The target was a YprB ribonuclease H-like domain-containing protein from a Hadesarchaea archaeon, possibly a single domain of it. Its binding site combined strands, helices and loops, with nonpolar side chains bordered by charged ones.

Target sequence: MMKTLYLDIETTSRKADEGMIIAIGVLTGDEPEVVFAETLEEEKRILLWLKDKLKDCELIITWYGSGFDIPFLITRGIVHGLDMSQLEEIPMLDLCEWCKAKLLLSSNSLQAVAKFLGVWEAGNFSGADVGTLFKMSSKGNFEARRQIVQHCREDLLALKRVHGKLEQIFGGFLRKNSNKE

Starting 72-residue minibinder: RRRYSRRQRRRLRRRLRRIARRVTRLLRQLDGDARFQYQLVVDQNVFMADIDDGIRQLERLERFIRRRIARQ

Structure prediction before any mutation:
Amino acid sequence: MMKTLYLDIETTSRKADEGMIIAIGVLTGDEPEVVFAETLEEEKRILLWLKDKLKDCELIITWYGSGFDIPFLITRGIVHGLDMSQLEEIPMLDLCEWCKAKLLLSSNSLQAVAKFLGVWEAGNFSGADVGTLFKMSSKGNFEARRQIVQHCREDLLALKRVHGKLEQIFGGFLRKNSNKE
Amino acid sequence: RRRYSRRQRRRLRRRLRRIARRVTRLLRQLDGDARFQYQLVVDQNVFMADIDDGIRQLERLERFIRRRIARQ
């Protein structure tokens, strides 16, 4: 069985030199695992946690990870003296880039693509700004932390559903063409 | 950042397609699920707007696949 890892991160900024990673989530089976960081010391710990999760990984699946998650993780690794280059050695399927190239939809957000494919499930995340939630969490608001974690979990599950639907739709085409070679 | 002439872009795109075909041939040595998933990665990188990045990503993928085949 191919060892596949769905990956998502939550951050305080869109720029890796102006913010930090506050959650890393992975999905390898049916249940997302999400780890949270409130401090720079904790950020280093969740980066080390991710390095361990990447052992024996044969495919990483992301939503726009080529333009965001991967460079963000590598750059935060540099800040902490951690070599995160393993992320560039493991093959990555960036479904946002794949869908942008193959589907030509009006929106390339995960929610929009999931809705188009008929696999969107409304979740429990409030839609609140992650930066605002982090400030509240830093002041001891446990529900705000829970909301950030829930957002990451829901994105990972949606990503898996989109991947599975695309495999269902396009798997037959590719297998048929491969046999004709 | 990098600007290429029309002729240079055609040359790079031909190189990209050559690498993609070579990798696709290697995929025949993998089981059906791995072959399918890695073909999606090949297609992803063939259509990248940044041709240089597409080439780099396909070369990385090729090295990874060759190491996997060698361990079979």

All structures and binding outcomes were computational predictions, and none was measured. The binder met the site mainly through helices 2 and 3. Each variant was compared with the parent sequence, the best design up to that point. Substituted residues belong to the binder, and their contact partners to the target.

## Variant 1

Arg35Lys, Tyr38Phe, Leu40Val and Phe64Arg were introduced together. Arg35 had grazed target Ser178, Tyr38 had touched Met2 and Pro91 and hydrogen-bonded to the Glu58 backbone, Leu40 had rested on Leu93 and Trp98, and Phe64 on Glu58 and Pro91. The combination was expected to hurt binding severely. No reliable pose emerged, so the cause could not be located.

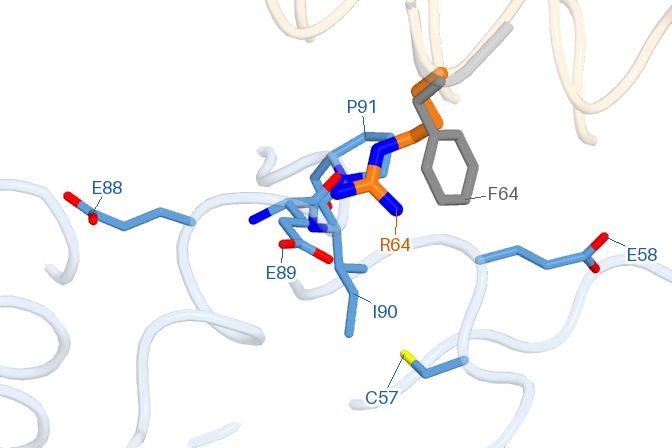
Phe64Arg, overlaid on the parent pose near target Glu58 and Pro91, with the old side chain gray, the new one orange and target residues blue. Dashes in these pictures mark polar contacts in a single prediction; the description keeps to bonds found in a majority of the models.

## Variant 2

Gln37His was paired with Gln39Tyr. Gln37 had lain against target Met2 and Leu59 and hydrogen-bonded to His163 and Glu167, whereas Gln39 had only brushed Leu174. The pair was expected to hurt greatly. Tyr39 reached Asn177 and Ser178, but His37 lost the Glu167 bond and binder Phe36 left Phe170. The rigid imidazole may have fitted less well than the amide.

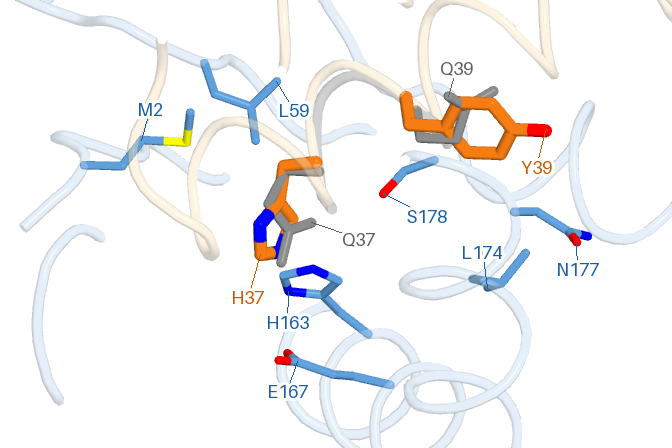
Gln37His and Gln39Tyr with target His163, Glu167, Asn177 and Ser178.

## Variant 3

This variant combined Arg28Tyr, Phe36Thr, Gln37Tyr and Leu61Phe. Besides the Gln37 contacts, the parent had Arg28 paired with target Glu181, Leu61 on Pro91, and Phe36 across Glu167, Phe170, Gly171 and Leu174. These changes were expected to hurt badly. Phe61 kept Pro91, but Tyr28 lost the salt bridge, Tyr37 lost the His163 bond, and Thr36 scarcely reached the target helix. Threonine was probably too small to cover that surface.

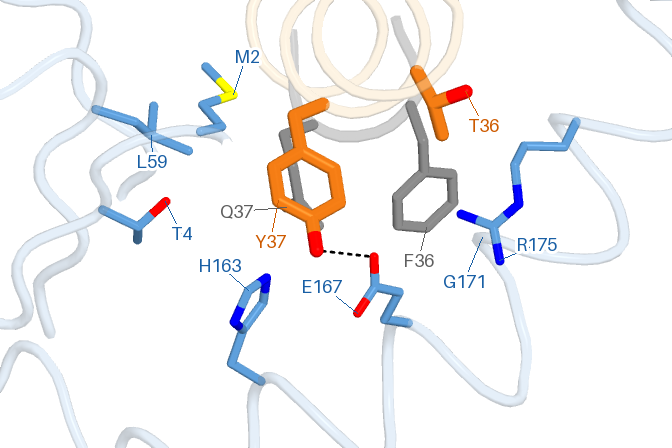
Gln37Tyr and Phe36Thr with target His163, Glu167 and Gly171.

## Variant 4

Arg28Gly, Gln37Asn, Arg60Lys and Phe64Ala altered the salt bridges from Arg28 to target Glu181 and Arg60 to Glu88, the Gln37 hydrogen bonds, and the ring on Glu58 and Pro91. Binding was expected to stay about the same, and the parent sequence was retained. Gly28 had no lasting contact, Asn37 kept the His163 bond, and Ala64 still touched Pro91. Lys60 bonded to the Glu88 and Ile90 backbone and binder Arg71 paired with Glu58, perhaps offsetting the losses.

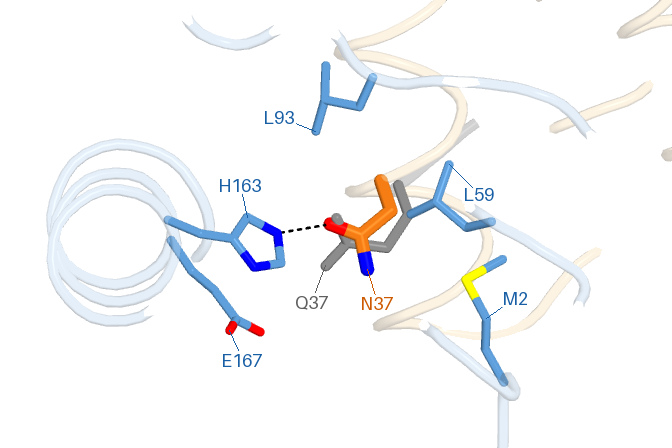
Gln37Asn with target Met2, Leu59, His163 and Glu167.

## Variant 5

Phe36Met and Val41Thr replaced the ring spanning the target's Phe170 helix and the valine on Leu93. Together they were expected to hurt markedly. Met36 retained only Glu167 and Gly171, while Thr41 drew back from Leu93. Both losing a broad ring and placing a hydroxyl against a nonpolar strand plausibly weakened packing.

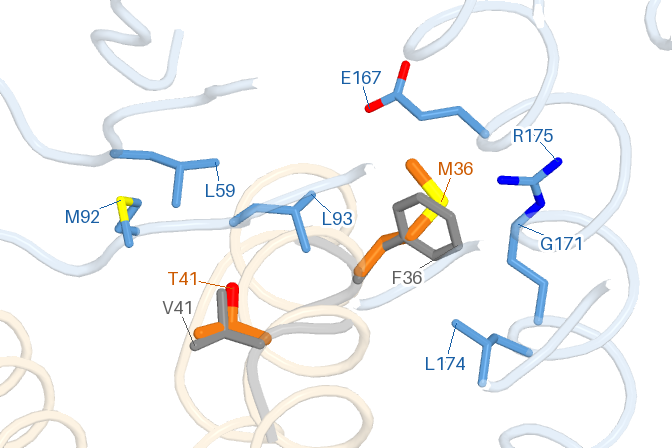
Phe36Met and Val41Thr with target Leu93, Glu167, Gly171 and Leu174.

## Variant 6

The substitutions were Arg28Val, Gln37Ile, Leu40Lys and Arg68Tyr. The arginines had paired with target Glu181 and Glu58, respectively, Gln37 had bonded to His163 and Glu167, and Leu40 had covered Leu93 and Trp98. The set was expected to hurt heavily. Both salt bridges and the position 37 hydrogen bonds disappeared. Lys40 gained a salt bridge to Glu167, which apparently did not compensate.

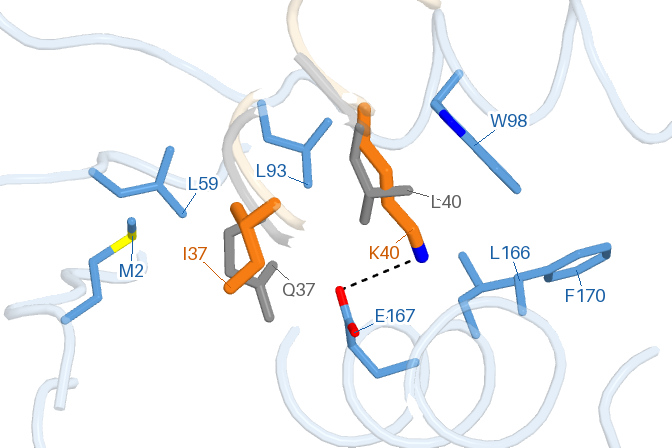
Gln37Ile and Leu40Lys with target Leu59, Leu93, Trp98 and Glu167.

## Variant 7

Leu40Met accompanied Gln44Ala. Leu40 had contacted target Leu93 and Trp98, and Gln44 had lain along Leu93 and Asp94, hydrogen-bonding to the Met92 and Asp94 backbone. The pair was expected to help, and the variant became the parent sequence. Met40 additionally reached Leu166, Ala44 settled against Glu97 and Trp98, and binder Tyr38 and Val41 gained Leu59 and Met92, respectively. A flexible nonpolar chain beside a small one may have seated helix 2 well enough to outweigh the lost hydrogen bonds.

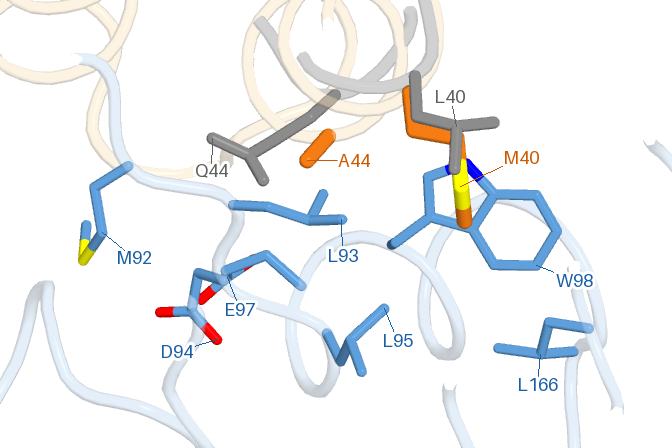
Gln44Ala and Leu40Met with target Leu93, Glu97, Trp98 and Leu166.

## Variant 8

Ala34Leu, Met48Ala, Arg60Glu and Phe64Ser came next. Ala34 had grazed target Met2, Met48 had touched Glu97, Arg60 had paired with Glu88, and Phe64 had covered Glu58 and Pro91. This combination was expected to hurt. Leu34 met Met2, but Ala48 withdrew from Glu97 and Ser64 kept only Pro91. Glu60 was probably repelled by Glu88 and Glu89, although binder Arg56 took over the salt bridge.

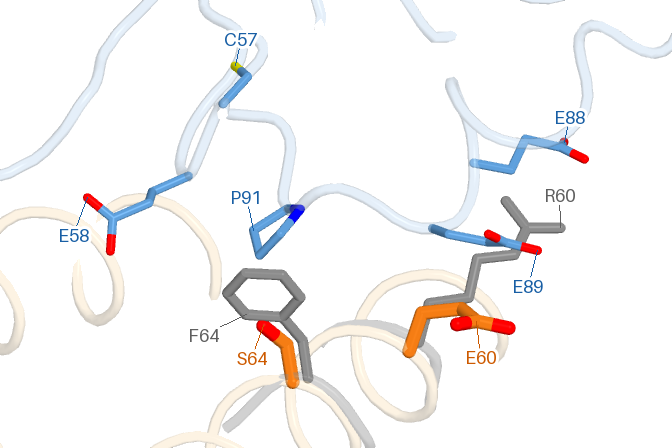
Phe64Ser and Arg60Glu with target Glu58, Glu88, Glu89 and Pro91.

## Variant 9

Ala34Gln and Gln37Leu changed an alanine near target Met2 and the amide bonded to His163 and Glu167. They were expected to hurt severely, and the binder could not be placed reliably. Leucine, like the earlier isoleucine, cannot make those hydrogen bonds, a possible explanation.

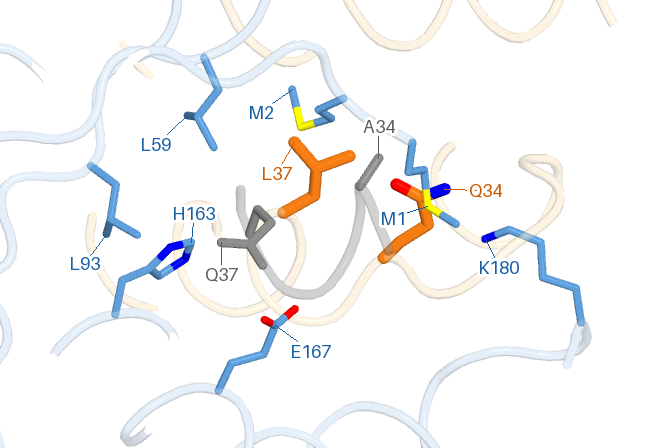
Gln37Leu and Ala34Gln with target Met2, His163 and Glu167.

## Variant 10

Ala34Lys and Phe47Met replaced residues that had skimmed target Met2 and rested on Ala101, respectively. The change was expected to hurt. Both new side chains contacted those same partners, while the Gln37 bond to target His163 and the Arg60 salt bridge to Glu88 were lost. The local contacts did not explain why.

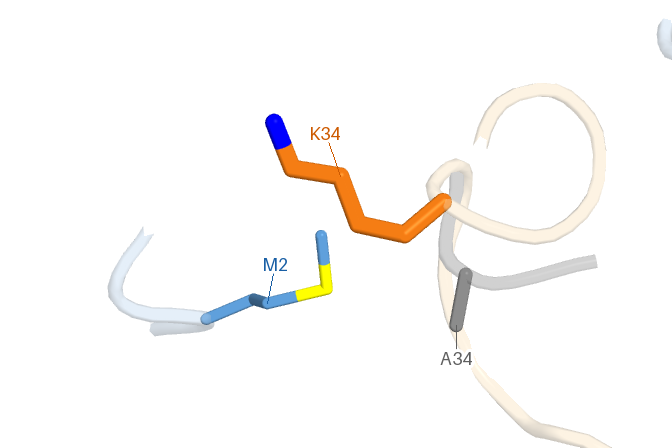
Ala34Lys beside target Met2.

## Variant 11

Phe64Leu and Arg68Gly altered the ring on target Glu58 and Pro91 and the salt bridge to Glu58. The two were expected to hurt greatly. Leu64 kept only Glu58, Gly68 had no stable partner, and binder Gln37 and Tyr38 lost their bonds to His163 and the Glu58 backbone. Loosening helix 3 may have shifted helix 2.

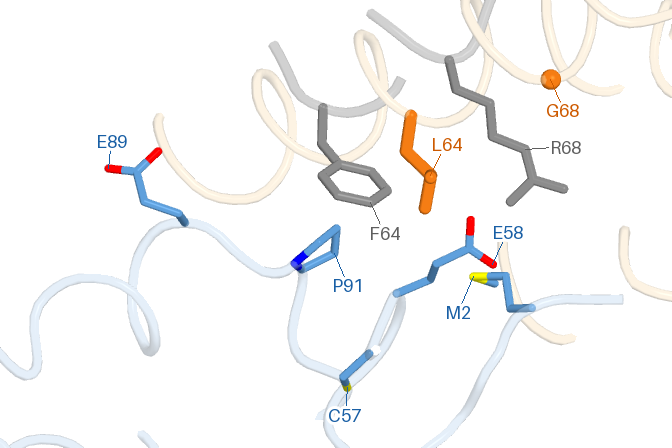
Phe64Leu and Arg68Gly with target Glu58 and Pro91.

## Variant 12

Arg35Asp was combined with Tyr38Phe. Arg35 had brushed target Ser178 and Glu181, and Tyr38 had touched Met2, Leu59 and Pro91 while bonding to the Glu58 backbone. These substitutions were expected to hurt. Asp35 made no lasting contact, and Phe38 lost Leu59 and the hydrogen bond. The missing hydroxyl was a likely contributor, consistent with variant 1.

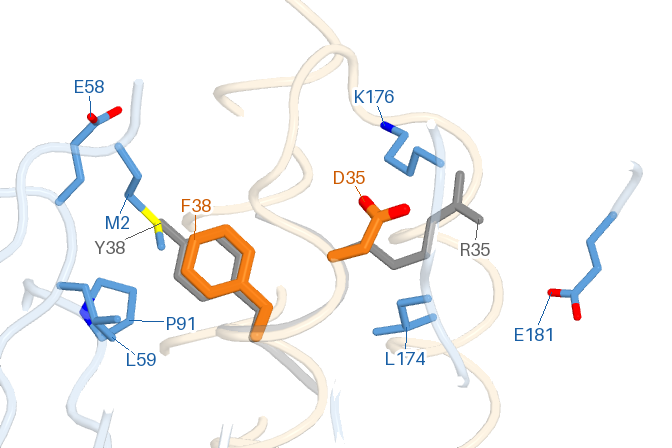
Tyr38Phe and Arg35Asp with target Glu58, Leu59, Pro91 and Glu181.

## Variant 13

Leu61Ile and Phe64Ile changed residues lying on target Pro91, with Phe64 also touching Glu58. The pair was expected to hurt badly. Both isoleucines kept Pro91, but Ile64 lost Glu58, and the hydrogen bonds lost in variant 11 broke again. Since alanine had been tolerated at position 64 in variant 4, β-branching may have mattered more than reduced size.

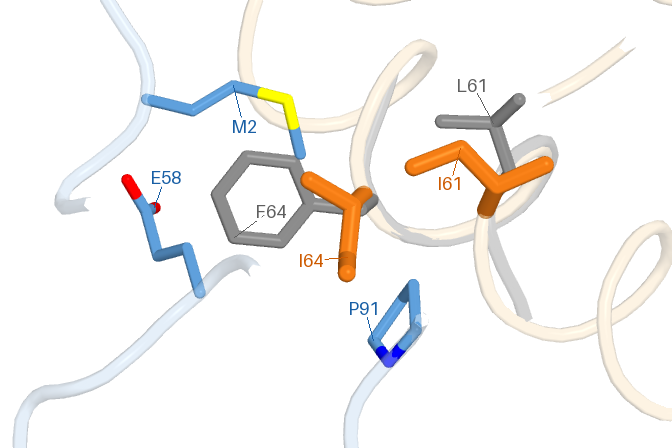
Phe64Ile and Leu61Ile near target Glu58 and Pro91, with the parent overlaid on the new pose.

## Variant 14

Phe36His and Ala44Gly replaced the ring on target Glu167, Phe170 and Gly171 and the methyl against Glu97 and Trp98. They were expected to hurt. His36 lost Phe170, Gly44 hardly reached Trp98, and binder Asp43 lost its salt bridge to Lys102. Reduced nonpolar contact and glycine's weak helix preference could both have contributed.

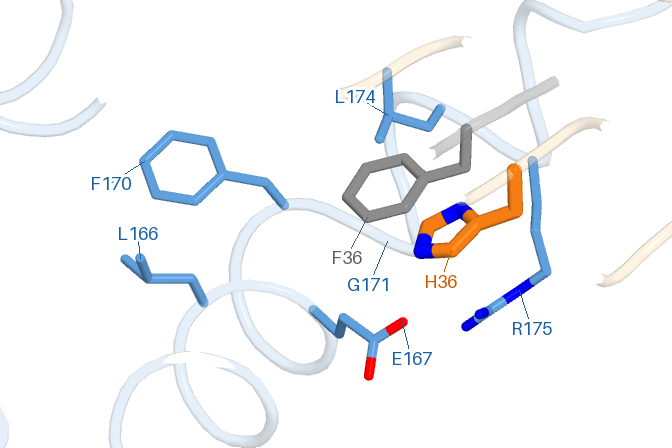
Phe36His with target Glu167, Phe170 and Gly171.

## Variant 15

Val41Lys and Ala44Val changed the residues facing target Met92 and Leu93, and Glu97 and Trp98, respectively. This pair was expected to hurt severely, and no dependable pose was obtained. Lysine may have buried a charge against the nonpolar strand, and branched valine may have crowded Trp98.

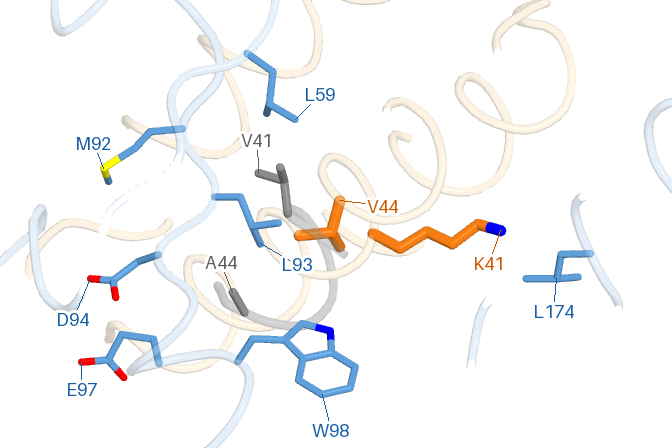
Val41Lys and Ala44Val, overlaid on the parent pose near target Met92, Leu93 and Trp98.

## Variant 16

Leu16Ala, Thr24Arg, Asp53Arg and Phe64Trp were made together. Leu16 and Thr24 had no stable target contact, Asp53 had grazed Ser66, and Phe64 had lain on Glu58 and Pro91. The set was expected to help, and it was carried forward. Ala16 and Arg24 remained off the interface, Arg53 hydrogen-bonded to the Ser66 backbone, and Trp64 extended its packing to Glu89 and Ile90. The broader ring and longer arginine probably anchored helix 3, though neither was tested alone.

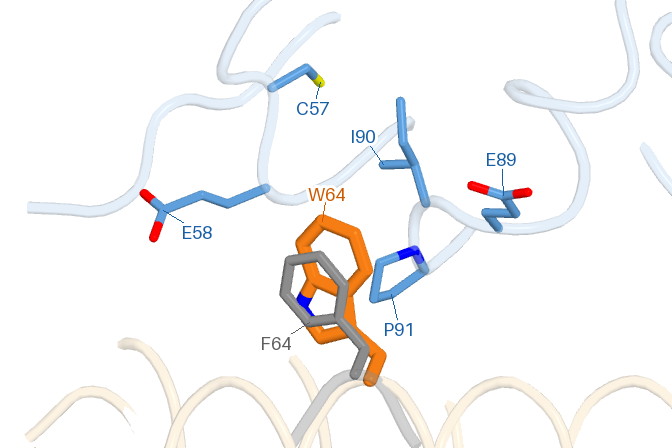
Phe64Trp with target Glu58, Glu89, Ile90 and Pro91.

## Final design and target preferences

Variant 16 was the best design overall, with a confidently modelled interface and better predicted binding than the start. It carried Leu16Ala, Thr24Arg, Leu40Met, Gln44Ala, Asp53Arg and Phe64Trp.

Final sequence: RRRYSRRQRRRLRRRARRIARRVRRLLRQLDGDARFQYQMVVDANVFMADIDRGIRQLERLERWIRRRIARQ

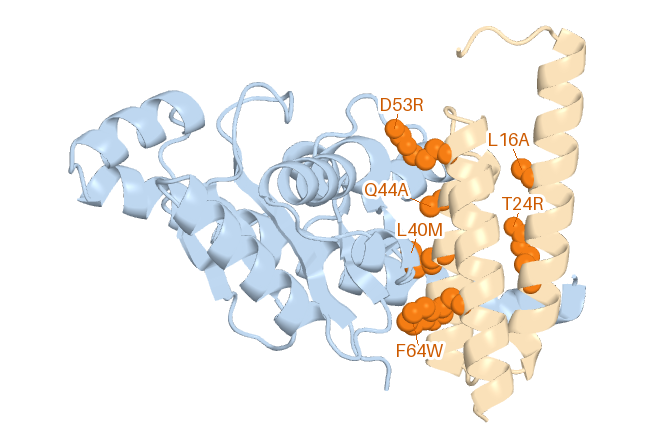
The final complex, with the target pale blue, the binder pale orange and side chains differing from the start as orange spheres.

Because substitutions always came in groups, preferences at single positions were inferred. On binder helix 2, the predictions favored phenylalanine at 36 against target Phe170, an amide at 37 bonded to His163, and tyrosine at 38 bonded to the Glu58 backbone. They also favored close nonpolar packing from Met40, Val41 and Ala44 over the target's Met92, Leu93 and Trp98.

On helix 3, they favored leucine at 61 and tryptophan at 64 over target Pro91, with positive side chains at 53, 60 and 68 facing Ser66, Glu88 and Glu58, respectively. The changes to avoid, on these predictions, were smaller or more polar residues at 36, aromatic or aliphatic residues at 37, removal of the Tyr38 hydroxyl, polar or charged residues at 41, glycine or valine at 44, and an acid at 60.